Side-chain changes in an antibody Fv modelled against thioredoxin

The target was thioredoxin from an unclassified Janthinobacterium.

Target sequence: MGNFVDLSAEAFSNFIREGDTIVLFSASWCRPCNEMKPVFQTLANELTDRARFGVIDSAVSPTVAVTMGVRSVPSIVLFRDGRLRLMLSGQRTLAAVKQAIVEELQEPS

Starting Fv, numbered sequentially along each chain: VH: EVQLQQSGAELVRAGSSVKMSCKASGYTFTYHFMNWVKQRPGQGLEWIGYINAYSGNAKYNEKFKGKTTLTVDKSSSTAYMQLRSLTSEDSAVYFCARNDVVSPTPDGDYWGQGTTLTVSS VL: DIQMTQTTSSLSASLGDRVTISCRASQDIDNYLNWYQQKPDGTVSLLIYYADDLQSGVPSRFSGSGSGTDYSLTISNLEQEDIATYFCQQDDTDPSTFGGGTKLEIK

The predicted pose of the binder on its target:
């Protein structure tokens, strides 16, 4: 059981609509994204009961990234009830990403 | 085929404003960001800013805030850059370039031919 | 802002030569470094992205290398059409910034 879902453009809106969701905006040709995928997998495993995790390939689904204002890959984005709450762009350590995510998850609605 | 066709050369007086265009074809305009770059004669390139063609939201290099305004017209697939309060330091070639979230490769990097601006006193 | 320095502003070489153009960033840019070619007619195109990845359609005689703050573009077997100015660019930190360029001439 992977603790994240591979998202299509059609599934994206429903995925983020309710609750806390964390999405990795990635692209299959993107070498920095390959380095972030293990970080994202570890994050998903550690926080599986705190949020739902998904990955979207922005080369296949570019309209999602543009409509959400995501300019670059990799980016990790936290949504709460469909509203963007946190955006972490570029390569980051697991510790830095986890700290930012946990702090945001603890914030009141 | 992706093409960015920029407007023609401009000769303008100091103190005035100018608005130049970048017409996109060969792709869906609103799916991408448009960047603008300045090149002064004999000098390197400076990134001015970008605009999200979907939302119309722009981000500027702080150096160019107050000097520039970026806009888009979705119906004509055209990006615009306005420069105001022109001085001789604004004399340059200005490029539009499409490089966005899906980076320069495989389809991420296209440049217009440049618009030459000459500011006279 | 991250400063990008190309210490060699112009360079002359012979056809068939191997040429290396250097670029230094004022801080670690984690390989988010691109190389552009500007032909004499003003046309700009991407050659190398992410320090050493060759853009589609670019001849294999172009290669990139480096990491951290120090990066290089190498052109092997120099050809006439390589007359151009070469710019590095960091895309790690906004605002994105460019080196001053290295003009390559063939003697």
């Amino acid at each position: 059981m992977g603790n994240f879902v591979d998202l299509s453009a059609e599934a994206f809106s429903n995925f983020i609509r309710e609750g806390d969701t964390i999405v990795l905006f990635s692209a299959s040709w993107c070498r920095p994204c390959n380095e972030m995928k293990p970080v994202f997998q570890t994050l998903a495993n550690e926080l599986t009961d705190r949020a739902r995790f998904g990955v979207i390939d922005s080369a296949v689904s570019p309209t999602v990234a543009v409509t959400m204002g995501v300019r670059s890959v990799p980016s990790i984005v936290l949504f709460r009830d469909g509203r963007l709450r946190l955006m972490l762009s570029g390569q980051r350590t697991l510790a830095a990403v986890k700290q930012a995510i946990v702090e945001e998850l603890q914030e009141p609605s | 085929e992706v093409q960015l066709q920029q407007s023609g050369a401009e000769l303008v007086r100091a103190g005035s404003s100018v608005k130049m265009s970048c017409k996109a074809s060969g792709y869906t305009f609103t799916y991408h960001f448009m960047n603008w770059v300045k090149q002064r004669p004999g000098q390197g390139l400076e990134w001015i800013g970008y605009i999200n063609a979907y939302s119309g939201n722009a981000k500027y290099n702080e150096k160019f805030k107050g000097k520039t305004t970026l806009t888009v017209d979705k119906s004509s697939s055209t990006a615009y850059m306005q420069l105001r309060s022109l001085t001789s330091e604004d004399s340059a070639v200005y490029f539009c370039a499409r490089n966005d979230v899906v980076s320069p490769t495989p389809d991420g990097d296209y440049w217009g031919q440049g618009t030459t601006l000459t500011v006279s006193s | 802002d991250i400063q990008m320095t190309q210490t060699t502003s112009s360079l002359s070489a012979s056809l068939g030569d191997r040429v290396t153009i250097s670029c230094r960033a004022s801080q670690d840019i984690d390989n988010y470094l691109n190389w552009y070619q500007q032909k004499p007619d003003g046309t700009v195109s991407l050659l190398i992205y992410y320090a050493d990845d060759l853009q589609s359609g670019v001849p294999s005689r172009f290669s990139g290398s480096g990491s951290g703050t120090d990066y290089s573009l190498t052109i092997s077997n120099l050809e006439q059409e390589d007359i151009a100015t070469y710019f590095c660019q960091q895309d790690d930190t906004d605002p994105s910034t460019f080196g001053g360029g290295t003009k390559l001439e063939i003697k």

All structures and binding outcomes described here were computed, and none was measured.

1. For the VH Phe33→Leu/Tyr50→Met/Tyr54→Phe variant, predicted affinity fell sharply relative to the template, here the starting Fv. In the template, VH Phe33 (CDR-H1) lay against the target's Gly69–Arg71 loop. In CDR-H2, VH Tyr50 rested on target Arg71 and VH Tyr54 on the helical Val66 and Thr67. The variant could not be placed reliably, perhaps because the broad aromatic faces around Arg71 were gone. The template was kept.

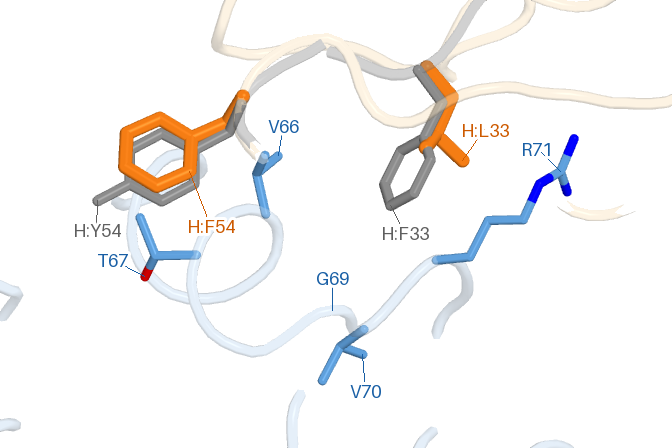
VH Phe33→Leu/Tyr54→Phe laid onto the template pose near target Val66, Thr67 and Gly69–Arg71, with old side chains gray, new ones orange and target residues blue. Dashes in these pictures mark polar contacts in a single prediction; only those that persist from model to model count as bonds in the text.

2. The model suggested that VH Tyr31→Gln/Pro106→Glu left affinity about where it was. At VH 31 (CDR-H1), ring packing on target Thr63 gave way to a hydrogen bond with the same residue, plausibly an even trade. Neither proline nor glutamate at VH 106 (CDR-H3) made steady contact. Neither change was adopted.

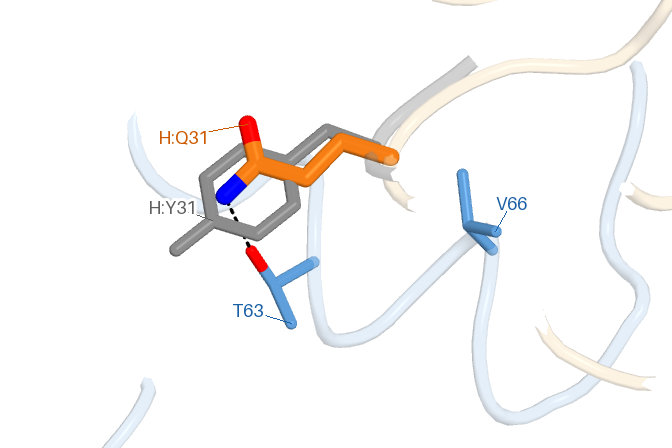
VH Tyr31→Gln with target Thr63 and Val66.

3. Given VH Asp100→Trp and VL Tyr32→Glu/Tyr50→Lys, predicted binding dropped. VL Lys50 (CDR-L2) still touched target Pro32 but lacked the tyrosine's packing and backbone hydrogen bond with Arg31, whose positive charge may have disfavored lysine. VL Glu32 (CDR-L1) gave up target Pro32 and only grazed Gly90 and Gln91. VH Trp100 made marginal contact despite its size, and VH Asn35 lost its hydrogen bond to target Arg71. The template stood.

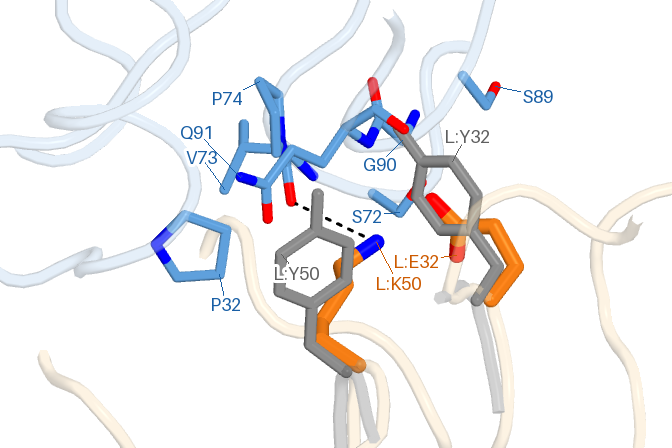
VL Tyr32→Glu/Tyr50→Lys near target Pro32, Gly90 and Gln91, with the template laid onto the new pose.

4. VH Phe33→Lys/Tyr54→Arg with VL Tyr50→Phe was expected to weaken the complex greatly. No dependable pose emerged. A lysine at VH 33 would bring positive charge toward target Arg71, and an arginine at VH 54 would replace the ring covering Val66 and Thr67. Either could have outweighed the loss of the VL Tyr50 hydroxyl, but the effects were not separated. The candidate was discarded.

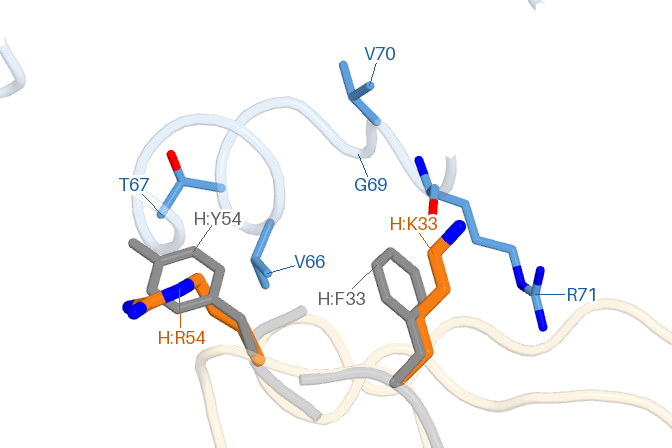
VH Phe33→Lys/Tyr54→Arg laid onto the template pose near target Val66, Thr67 and Arg71.

5. The variant carrying VH Ser103→Leu/Thr105→Asn and VL Asp53→Arg lost much of its predicted affinity. Its position on the target was uncertain. The original CDR-H3 residues had only brushed target Trp29, whereas VL Asp53 had packed against Arg31 and formed a salt bridge with it. Charge reversal there was one plausible cause, and crowding by leucine another. The template remained.

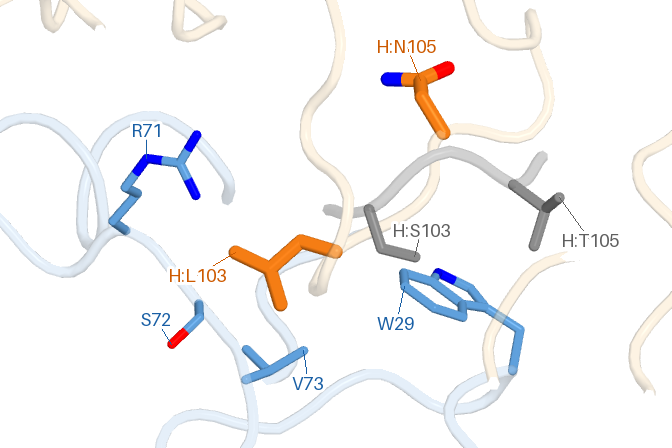
VH Ser103→Leu/Thr105→Asn laid onto the template pose near target Trp29 and Arg71–Val73.

6. For VH Asn35→Gln/Asn52→Phe with VL Asp52→Trp, the computed verdict was strongly detrimental. In the template, VH Asn35 hydrogen-bonded to target Arg71, VH Asn52 to the Val66 backbone, and VL Asp52 paired with Arg31. The variant had no credible pose, but the two aromatic replacements could not have reproduced those polar links. It was not retained.

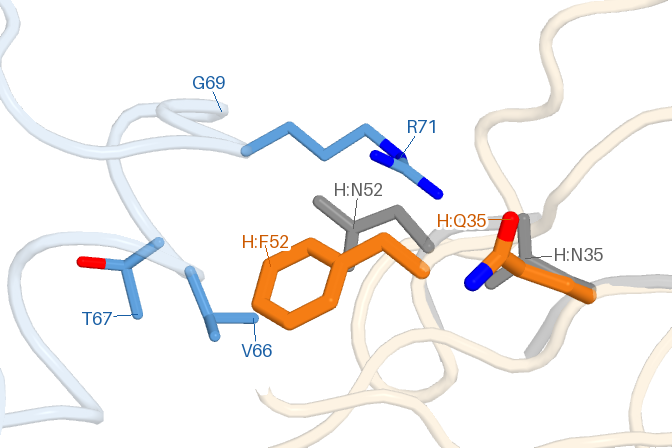
VH Asn35→Gln/Asn52→Phe laid onto the template pose near target Val66 and Arg71.

7. For the variant with VH Tyr50→His and VL Asp30→Gln/Asp52→Asn, modelled affinity fell. The smaller VH His50 ring scarcely reached target Arg71, which also lost its hydrogen bond with VH Asn35 and its packing with VH Val101. VL Asn52 offered target Arg31 a neutral hydrogen bond in place of a salt bridge, while VL 30 stayed peripheral. Both arginines thus appeared less well held, and the template was kept.

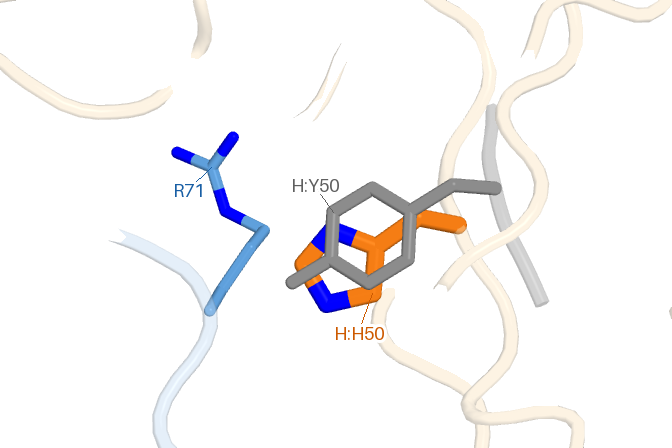
VH Tyr50→His with target Arg71.

8. The model suggested that VL Tyr32→Asp/Asp53→Ser/Gln55→Glu left affinity essentially unaltered. VL Asp32 did not keep the tyrosine's contact with target Pro32, VL Ser53 gave up the salt bridge to Arg31, and VL 55 had no steady contact in either form. These contacts therefore seemed dispensable, possibly because VL Tyr50 and Asp52 remained available to the same patch. The changes were not carried forward.

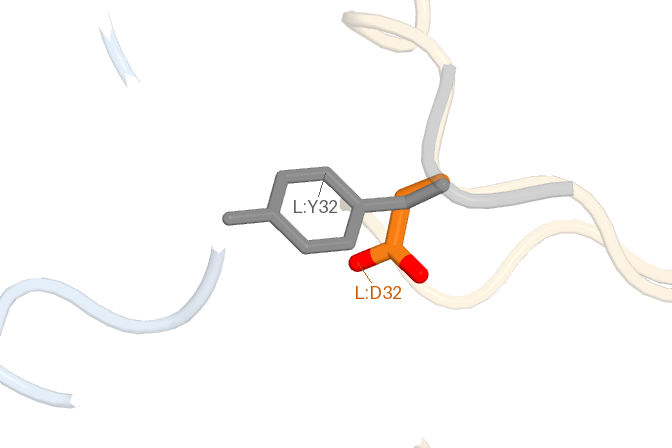
VL Tyr32→Asp with the template laid onto the new pose and no target residue near enough to be drawn.

9. Given VH Asn99→Glu/Pro106→Glu, predicted binding rose. VH Asn99 (CDR-H3) had hardly reached target Arg71, but the longer, charged glutamate packed against it and formed a salt bridge. VL Asp94 also paired with that arginine, and VH Val102 gained contact with target Ala27 and Val73, although VH Tyr54 slipped off Val66. VH Glu106 again made no steady contact, so the contacts pointed to VH Glu99, though it was not tested alone. This candidate became the template.

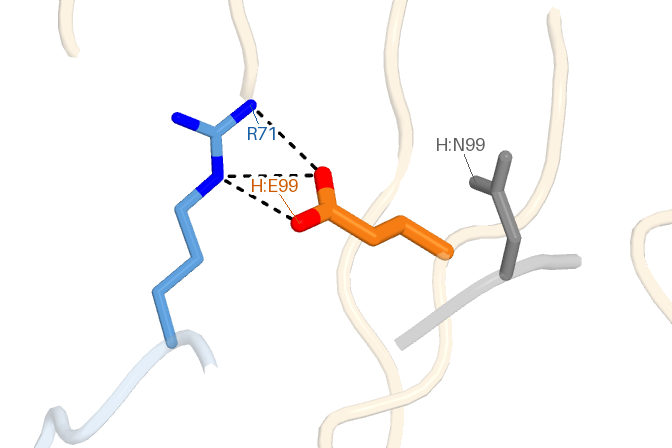
VH Asn99→Glu with target Arg71.

10. VH Tyr50→Ser/Tyr54→Arg/Val102→Ile was expected to weaken the complex severely. No reliable pose was obtained. The changes removed the rings lying on target Arg71 and Thr67 and enlarged VH Val102, which had nestled among target Ala27, Trp29, Ser58, Ala59 and Val73. Lost packing and crowding were both possible causes. The template stood.

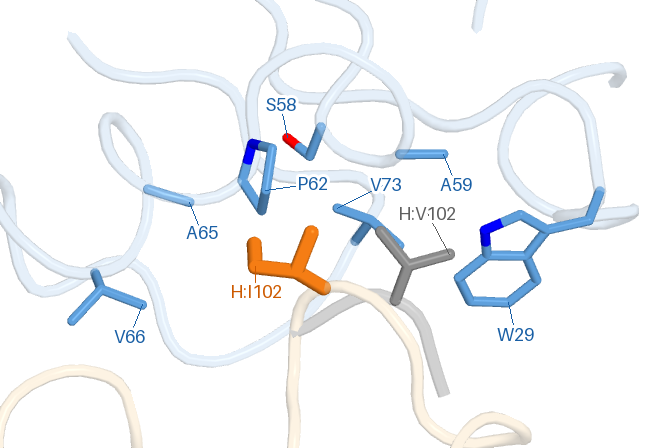
VH Val102→Ile with target residues including Trp29, Ser58, Ala59 and Val73.

11. The variant with VH Phe33→Asp/Val102→Phe and VL Tyr50→Val suffered a large loss of predicted affinity. It too could not be placed with confidence. VH Phe33 had covered target Val66, Val70 and Arg71, while VL Tyr50 had covered Arg31 and Pro32 and hydrogen-bonded to Gln91. An extra acid near Arg71 apparently could not offset losing these rings and adding bulk at VH 102. The candidate was discarded.

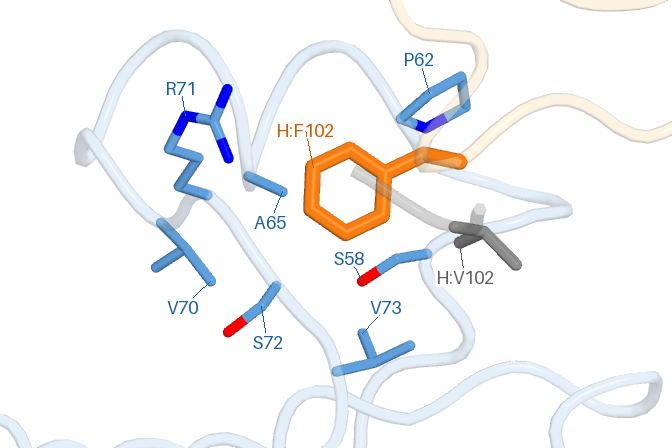
VH Val102→Phe with target Ser58, Pro62, Ala65 and Val70–Val73.

12. For VH Val101→Ile with VL Tyr50→Arg, the modelled verdict was markedly detrimental. The resulting pose was unreliable. VH Val101 had fitted against target Ala65, Arg71 and Ser72 and made a main-chain hydrogen bond with Val73, an arrangement that extra bulk might disturb. VL Arg50 would also have faced the like-charged target Arg31. The template remained.

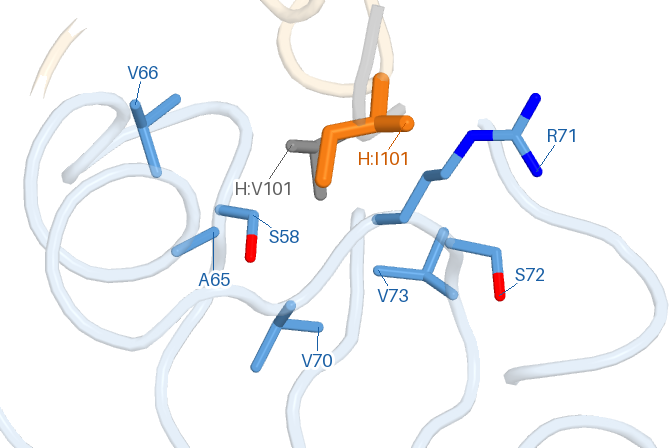
VH Val101→Ile with target residues including Ala65 and Val70–Val73.

13. For the variant with VH Asn35→Asp/Gly108→Phe and VL Asp30→Tyr, predicted affinity rose. At VH 35, a side chain of nearly the same shape turned the hydrogen bond to target Arg71 into a salt bridge. VH Ser103 gained a main-chain hydrogen bond with target Val73 and VH Tyr54 returned to Val66, while some packing by VH Phe33, Glu99 and Val101 was lost. Neither new aromatic residue made steady target contact. The added charge was the simplest explanation, though it was not isolated, and all three changes entered the template.

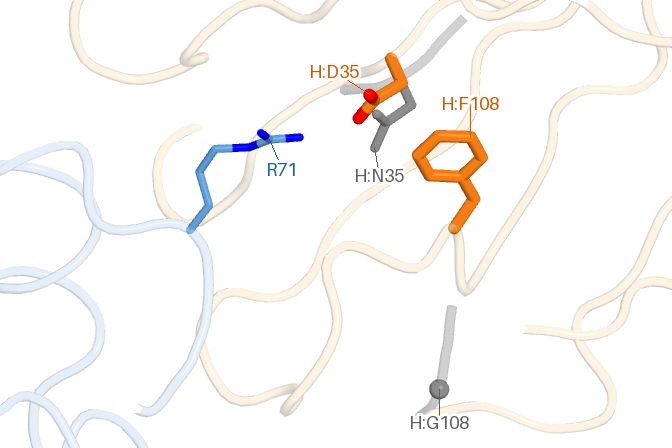
VH Asn35→Asp/Gly108→Phe with target Arg71.

14. The model suggested that VH Tyr50→Arg/Tyr54→Trp with VL Tyr32→His left affinity lower than before. VH Arg50 still packed on target Arg71 but put a like charge beside it, and the salt bridge from VH Asp35 disappeared. VH Trp54 preserved the packing on target Val66 and Thr67, whereas VL His32 lacked the tyrosine's hydrogen bond to the Gln91 backbone. New contacts between VH Glu106 and target Ser72 evidently did not compensate. The template was kept.

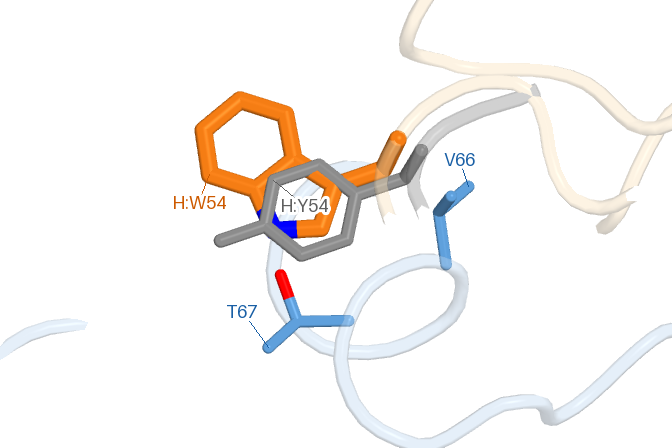
VH Tyr54→Trp with target Val66 and Thr67.

15. Given VH Tyr31→Gln/Ala53→Ser and VL Asp52→Glu, computed binding rose. VH Gln31 maintained packing on target Pro62 and hydrogen-bonded to Thr63. The longer VL Glu52 kept the salt bridge to target Arg31 and now also packed against it. VH 53 made no steady contact before or after. Since VH Gln31 had appeared in the neutral candidate 2, the glutamate may have mattered more, although the background differed. All three changes were carried forward.

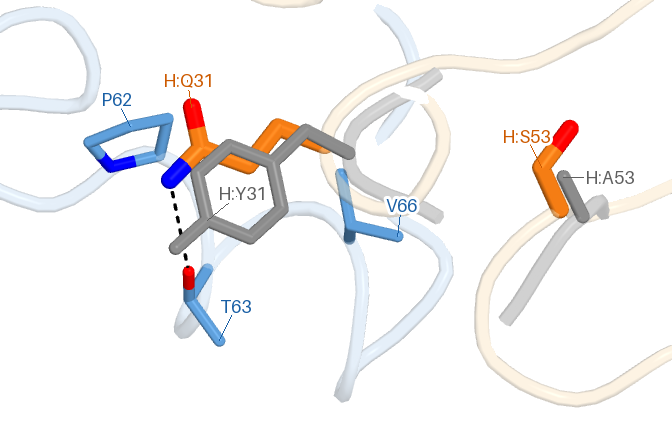
VH Tyr31→Gln/Ala53→Ser with target Pro62, Thr63 and Val66.

16. VH Asp100→Lys with VL Tyr50→Leu was expected to weaken the complex. VL Leu50 retained contact with target Pro32 but neither packed on Arg31 nor hydrogen-bonded to Gln91, suggesting that hydrophobicity alone was insufficient there. VH 100 still only grazed target Arg71, now with an unfavorable charge. VH Gln31, Tyr54 and Val101 also lost packing on target Pro62, Val66 and Ala65, respectively. The template stood.

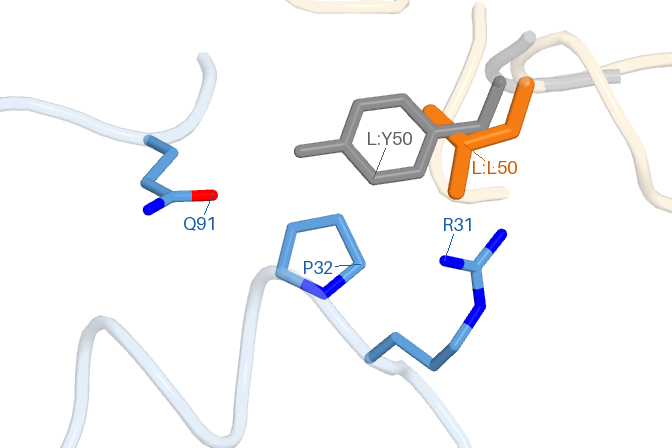
VL Tyr50→Leu with target Arg31, Pro32 and Gln91.

17. The VH Asp35→Glu/Tyr54→Phe/Val101→Thr variant lost predicted affinity. VH Glu35 preserved the salt bridge to target Arg71, and VH Glu99 regained packing there. However, VH Phe54 no longer reached target Val66, the more polar VH Thr101 lost Pro62 and Ala65, and VL Tyr50 lost its hydrogen bond to Gln91. Thinner nonpolar contact with the target helix may have accounted for the decline. The candidate was not retained.

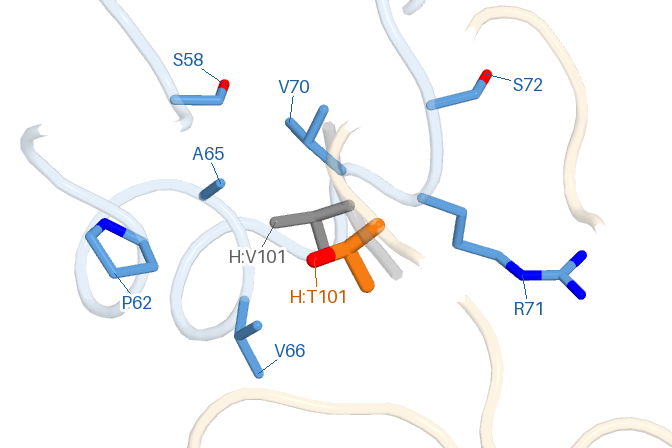
VH Val101→Thr with target residues including Pro62, Ala65 and Arg71.

18. For VH Glu99→Tyr/Val102→Ile with VL Glu52→Tyr, the predicted verdict was strongly detrimental. VH Tyr99 packed on target Arg71 and hydrogen-bonded to its backbone but could not form the salt bridge, and VL Tyr52 made no steady contact with Arg31. VH Ile102 moved from target Ser58 and Ala59 to Pro62, while VH Val101 and Tyr54 lost helix contacts. Removing a charged partner from each arginine probably contributed. The template remained.

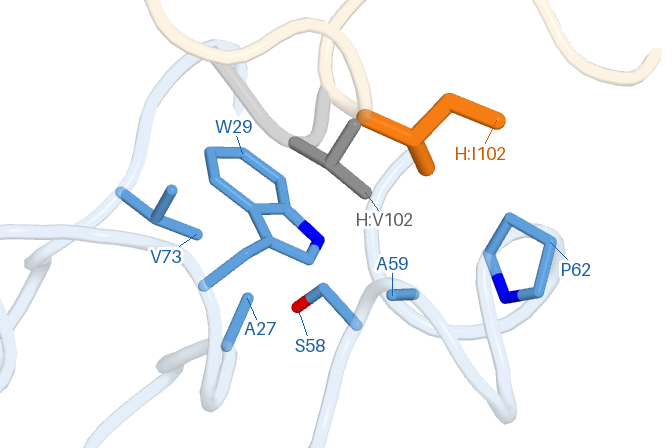
VH Val102→Ile with target residues including Ser58, Ala59 and Pro62.

The best design overall was candidate 15, which had a confidently modelled interface and was predicted to bind far better than the starting Fv. It carried VH Tyr31→Gln/Asn35→Asp/Ala53→Ser/Asn99→Glu/Pro106→Glu/Gly108→Phe and VL Asp30→Tyr/Asp52→Glu.

Its sequence was: VH: EVQLQQSGAELVRAGSSVKMSCKASGYTFTQHFMDWVKQRPGQGLEWIGYINSYSGNAKYNEKFKGKTTLTVDKSSSTAYMQLRSLTSEDSAVYFCAREDVVSPTEDFDYWGQGTTLTVSS VL: DIQMTQTTSSLSASLGDRVTISCRASQDIYNYLNWYQQKPDGTVSLLIYYAEDLQSGVPSRFSGSGSGTDYSLTISNLEQEDIATYFCQQDDTDPSTFGGGTKLEIK

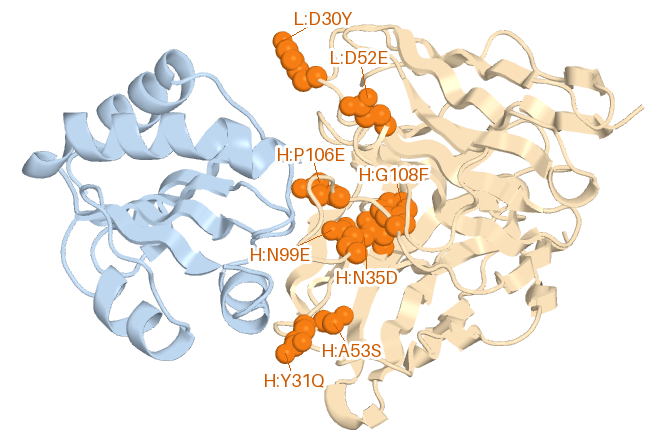
The whole final complex, with the target pale blue, the binder pale orange and side chains differing from the start shown as orange spheres.

The predictions favored a binder that surrounded the target's two interface arginines with acids and aromatic rings. Target Arg71 was central, forming salt bridges with VH Asp35, Glu99 and, in the final model, Glu106, and packing against VH Phe33 and Tyr50. Target Arg31 was best served by VL Glu52 and by VL Tyr50, which also reached Pro32 and Gln91. VL Asp53 and Tyr32 appeared more dispensable, at least in the starting background.

Along the target's Pro62–Thr67 helix, the models favored glutamine at VH 31 and hydrogen-bonding asparagine at VH 52, with tyrosine at VH 54. In CDR-H3, they favored compact, nonpolar valines at VH 101 and 102, alongside the main-chain bond from VH Ser103 to target Val73. They disfavored positive charge near either arginine, removal of the acid at VH 99 or VL 52, larger side chains in place of the valines, and replacement of VH Phe33, VH Tyr50, VH Tyr54 or VL Tyr50. Because every candidate combined changes, these preferences were inferred from recurring patterns.